User: Which surface of D-aminoacyl-tRNA deacylase from Gammaproteobacteria does this 93-residue minibinder cover?

Target: MKALIQRVKHASVVVDQQCIGEIEHGVLAYVGLGHEDDFAAAQRMIDKILTYRIFENDDDPAKFGKLDKNVQQVAGGLLLVSQFTLMAKTDKGRRPDFGGAMAPAAAQALFEQLVDYAKTKHPNVATGQFGADMQVSSVNDGPLNFLLEI

Starting binder: GSSEEAEEAEEEMMEIAEAMEKAFRNGEMTEEVFEKFKERAKEIAEKYHPKIVSNPNTIIVTITDDDDGNDDSVAFILSKTPEDQVSIRARSQ

The two are predicted to dock like this:
Amino acid sequence: MKALIQRVKHASVVVDQQCIGEIEHGVLAYVGLGHEDDFAAAQRMIDKILTYRIFENDDDPAKFGKLDKNVQQVAGGLLLVSQFTLMAKTDKGRRPDFGGAMAPAAAQALFEQLVDYAKTKHPNVATGQFGADMQVSSVNDGPLNFLLEI
Amino acid sequence: GSSEEAEEAEEEMMEIAEAMEKAFRNGEMTEEVFEKFKERAKEIAEKYHPKIVSNPNTIIVTITDDDDGNDDSVAFILSKTPEDQVSIRARSQ
Repeated sequence: MKALIQRVKHASVVVDQQCIGEIEHGVLAYVGLGHEDDFAAAQRMIDKILTYRIFENDDDPAKFGKLDKNVQQVAGGLLLVSQFTLMAKTDKGRRPDFGGAMAPAAAQALFEQLVDYAKTKHPNVATGQFGADMQVSSVNDGPLNFLLEI
Repeated sequence: GSSEEAEEAEEEMMEIAEAMEKAFRNGEMTEEVFEKFKERAKEIAEKYHPKIVSNPNTIIVTITDDDDGNDDSVAFILSKTPEDQVSIRARSQ
């Protein structure tokens, strides 16, 4: 399972000209599901995202300039978007290989479990729509992006 | 062990990320400054064997923890001039 996470000032998902998910300051997470992924992997990924210390602590002078807080500690949003192309292998040839991605029906079911678990851990969770043609818009909050793999 | 090395590499990369964050926020991210961050990241790669890829605008360092049948990894994707606003089309499958 892979997640590309970005700290954002704002992010949203639009489907058929309707905003279906939106956050302010927080984390935008694109999630790719591998064919061997399961709910235990989904829980580990969500726990990693929610506890990853990528926010500044402006309240403690000893922590100025440090990435010290997680998204829960800053009461930030989490926007989860399923993106199977993250499972692409691009280290060989001039064409991506998606053979490691989970099949759509299983991926939808696992992604829904992943989102449900996130909502049990954090109050401000939004998501896109699985299988939809989504327009994802974001305002990046700095130069840092992280690709997590479990 | 390999897990301790992965933790050390991640901590050193987090220090680079913190320094880049500061340089970006202060408007100090010049081409020369970014090249110095690349040199620091290459030193980490020589020390810990993480995978490193770079171009004029991006540093990618992938750190893998392979101690126990869970080959977890993190890639630091560090940009000199990140886009302030991004809009992409996505489909979940």

Model: It covers the target's strands around M134–N140 and L144–I150, pairing a strand of its own with each. Its first helix lies across neighboring loops, near the target's Y52, L67 and P143. All structures and binding effects here are predictions, with no binder made or tested.

User: What happens with the binder mutations E21K and S92F?

Model: They are predicted to diminish binding sharply. In the parent, the best design so far, E21 forms a salt bridge with target R7, and S92 nestles against target S82 and F130. Charge reversal and added bulk could both interfere, but the variant has no reliable modelled placement to confirm either.

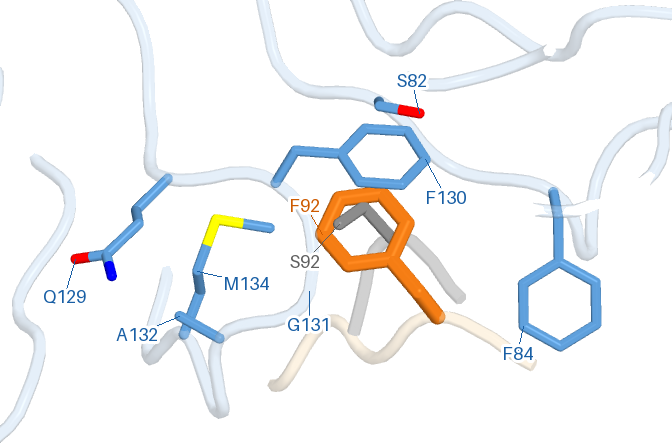
S92F near target S82, F130 and G131, with the old side chain gray, the new one orange and target residues blue. The close-ups each come from a single predicted structure, whose polar contacts are dashed; the text goes by what most predictions agree on, which may be fewer bonds.

User: And E18D with S92V?

Model: This variant is predicted to bind more weakly. The shorter D18 loses the salt bridge to target K66. V92 touches target G131 but gives up serine's hydrogen bond to that backbone, along with its contacts to S82 and F130.

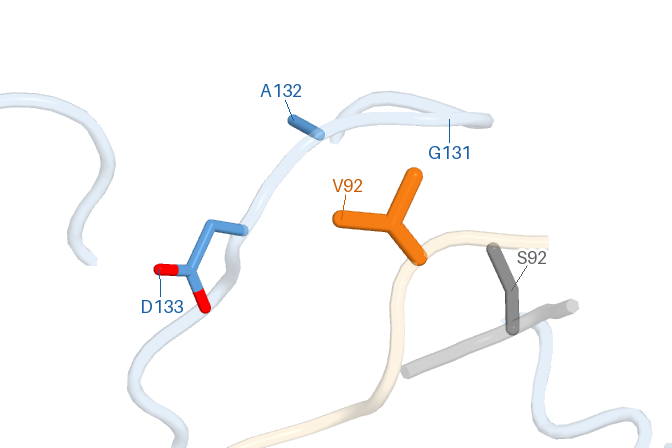
S92V beside target G131–D133, with the old binder laid onto the new pose.

User: What about E21Y and R89K?

Model: The pair is computed to be unfavorable. Y21 hydrogen-bonds to target R7 and E56, and K89 still touches target D133, but both original salt bridges disappear. The new contacts may not repay the lost charge pairing.

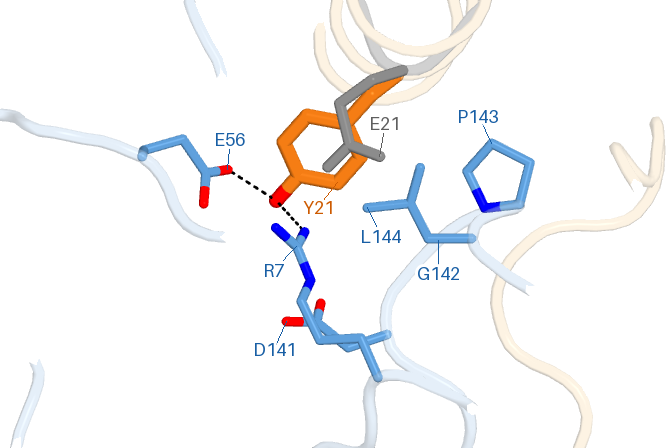
E21Y among target R7, E56 and P143.

User: How do F24L and D72L fare?

Model: They are expected to hurt. L24 keeps the phenylalanine's contact with target P143 but misses G142. Uncharged L72 rests against target K48 and I150, giving up aspartate's salt bridge to R44.

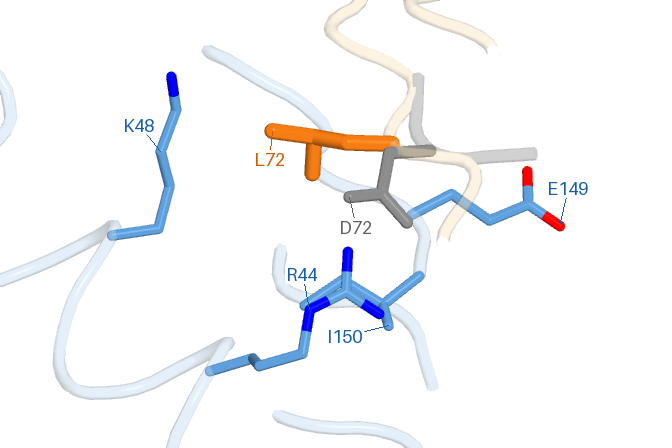
D72L near target R44, K48 and I150.

User: Next, E18Q with A75H?

Model: Much weaker binding is predicted. Q18 retains its hydrogen bond to the backbone of target L67 but loses the K66 salt bridge. H75 keeps its strand pairing and adds contacts with target L147 and E149, so the contacts hardly explain a drop this large.

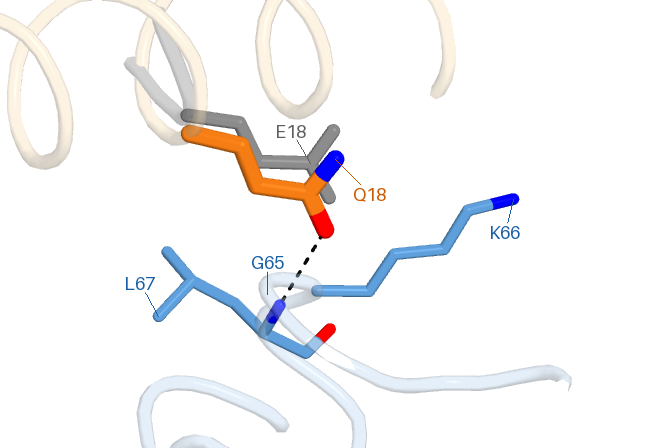
E18Q beside target G65–L67.

User: What do E18P and D72S do?

Model: They are computed to be strongly unfavorable. Both remove acids that paired with the target, at K66 and R44, and proline may distort the binder's helix. The variant's placement is too uncertain to describe new contacts.

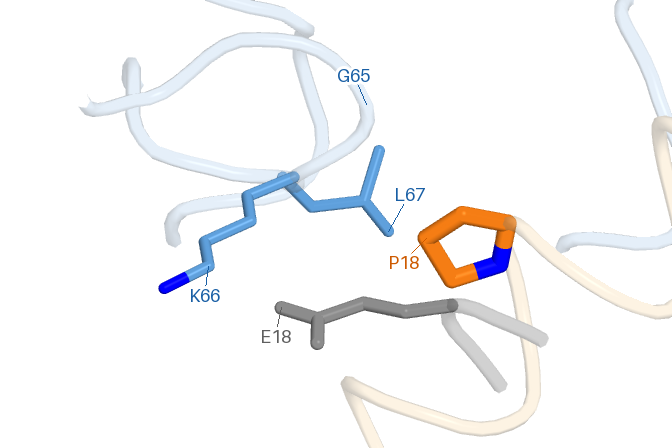
E18P near target G65–L67.

User: And F24Y with N70K?

Model: These are predicted to boost binding, so this variant becomes the parent. Y24 lies against target G142 and P143, as phenylalanine did. Binder N70 only grazed target R44, and K70 finds no lasting partner. The contacts leave the gain unexplained.

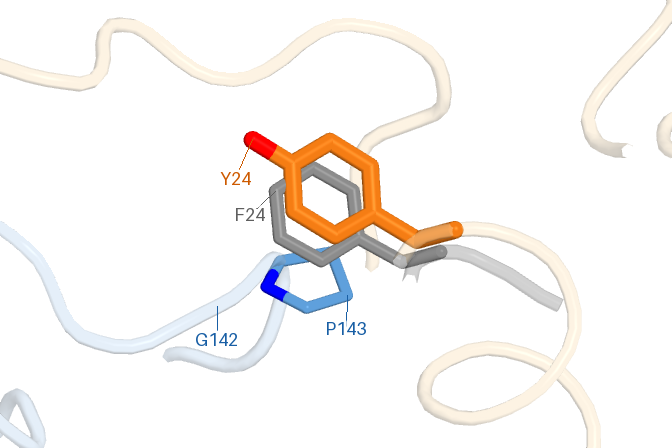
F24Y against target G142 and P143.

User: What about I77L and V86F?

Model: The variant is predicted to bind more weakly. Both positions keep their strand pairing, and L77 adds a hydrogen bond to target N145. F86 now leans on target N140, while binder E83 and D84 lose their backbone bonds to it, perhaps displaced by the ring.

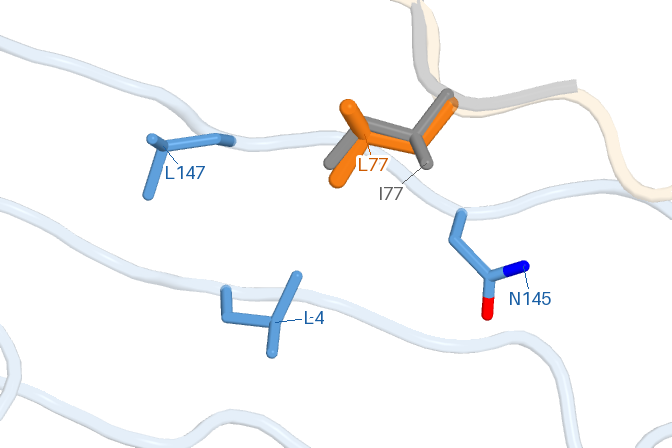
I77L near target L4, N145 and L147.

User: How about E10A with E18R?

Model: That combination is expected to hurt badly. A10 cannot keep glutamate's hydrogen bond to target Y52. R18 only skims the target's G65–L67 loop and loses the bond to its backbone, possibly repelled by K66.

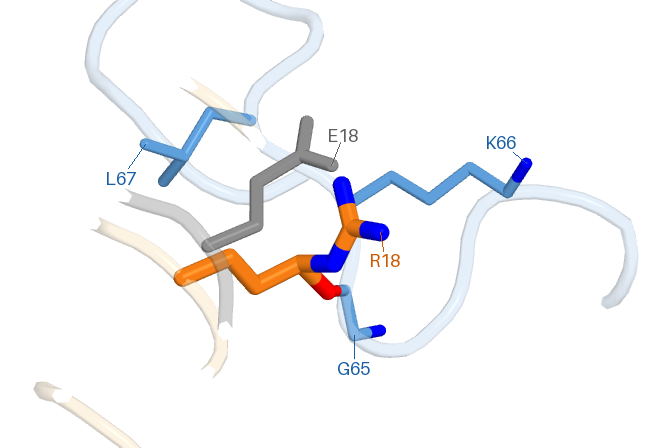
E18R beside target G65–L67.

User: And E21L with F76L?

Model: They are predicted to diminish binding greatly. L21 touches target P143 but cannot pair with R7 as glutamate did. L76 still meets target F146, though an aliphatic side chain may suit that ring less well.

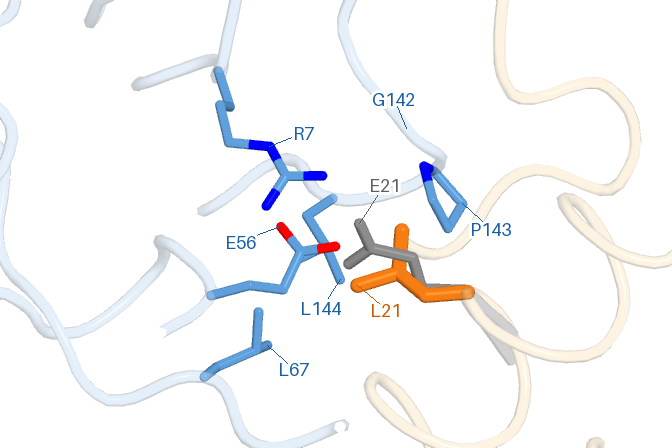
E21L near target R7, E56 and P143.

User: What comes of E10L and I88W?

Model: The computed effect is very unfavorable. L10 loses the hydrogen bond to target Y52. W88 keeps isoleucine's backbone bonds and its contact with target Y30, even adding a hydrogen bond there. The loss at position 10 may matter, but the pairing prevents assigning blame.

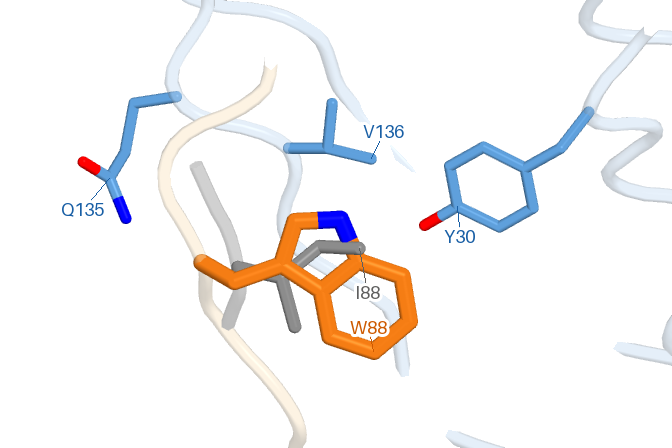
I88W beside target Y30, Q135 and V136.

User: What about S73Y and R89Q?

Model: This variant is predicted to bind far more weakly. Y73 adds side-chain contacts with target L147 and E149 to its strand pairing. Neutral Q89, however, only brushes target D133, forfeiting arginine's salt bridge.

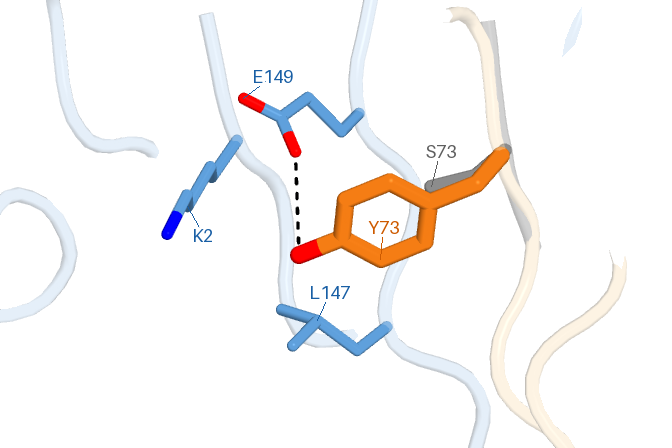
S73Y near target K2, L147 and E149.

User: And A75T with I88E?

Model: They are expected to help, and both pass into the new parent. T75 keeps its backbone bond to target L147. E88 leaves target Y30 but stays bonded to Q135 and V136. Nearby, binder R91 gains backbone bonds to target Q83 and F84 and settles against the F84 ring. That extra anchoring may explain the gain, though neither mutation can be credited alone.

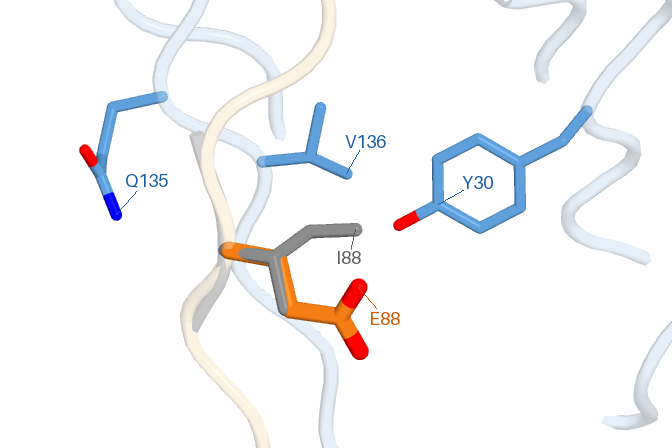
I88E near target Y30, Q135 and V136.

User: How do A17I and Q85E fare?

Model: They are computed to be unfavorable. I17 extends alanine's contact with target L144 to L67 and F146, while position 85 remains marginal. Binder M14 loses target L67 and binder R25 loses its salt bridge to target D141, suggesting a shifted helix.

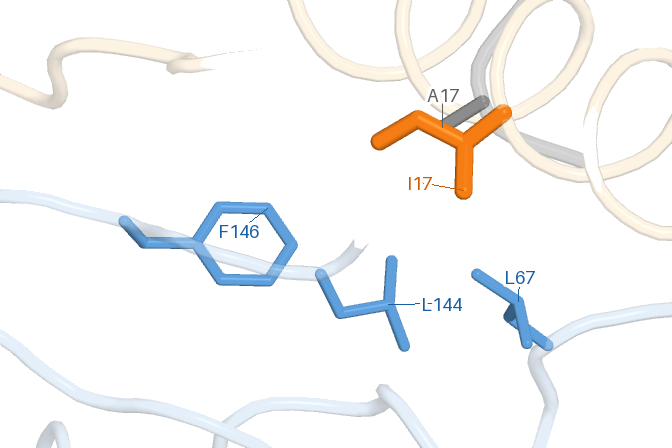
A17I among target L67, L144 and F146.

User: What about A17T with S92A?

Model: Together they are expected to hurt considerably. Polar T17 scarcely reaches target L144. A92 loses the serine hydroxyl, though its backbone bonds to target G131. Binder R25 again loses target D141, and binder S79 loses its backbone bond to target P143, so the helix and adjoining strand may sit less well.

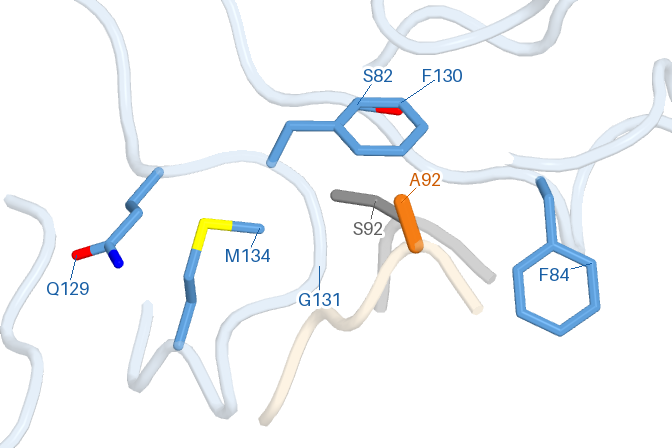
S92A near target S82, F130 and G131.

User: And M20I with R91W?

Model: Predicted binding is essentially unchanged, and the parent stays. I20 sits against target P143, which methionine only grazed. W91 still touches target F84 but loses the backbone bonds to Q83 and F84, so gains and losses may cancel.

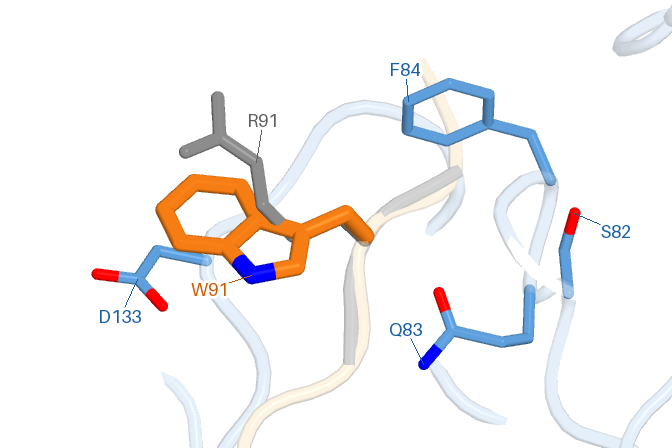
R91W beside target Q83 and F84.

User: Which design comes out best?

Model: The one carrying F24Y, N70K, A75T and I88E. It has a confidently modelled interface and is predicted to bind much more tightly than the starting binder.

Final binder: GSSEEAEEAEEEMMEIAEAMEKAYRNGEMTEEVFEKFKERAKEIAEKYHPKIVSNPNTIIVTITDDDDGKDDSVTFILSKTPEDQVSERARSQ

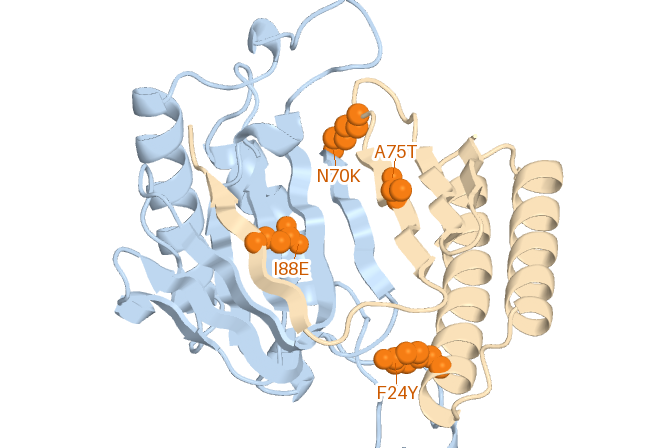
The final complex, with the target pale blue, the binder pale orange and side chains that differ from the start as orange spheres.

User: So what does this target want from a binder?

Model: The predictions favor preserving backbone pairing along both target strands, through binder residues 73–79 and 84–90, with R91 anchored at target F84. Threonine at 75 and glutamate at 88 are compatible with this pairing.

Around it, they favor matched polar partners: binder E10 for target Y52, E18 for the K66–L67 loop, E21 for R7, D72 for R44, R89 for D133 and S92 for G131. Every variant replacing one of these is predicted to bind more weakly, although paired mutations leave individual contributions uncertain. The favored nonpolar contacts are a small alanine at 17 against target L144, an aromatic ring at 24 over G142 and P143, and phenylalanine at 76 against F146.

The predictions argue against trading these polar partners for hydrophobic contact, or adding rings at strand positions 73, 75, 86 and 88. Those larger side chains touch more of the target, yet none comes with better predicted binding.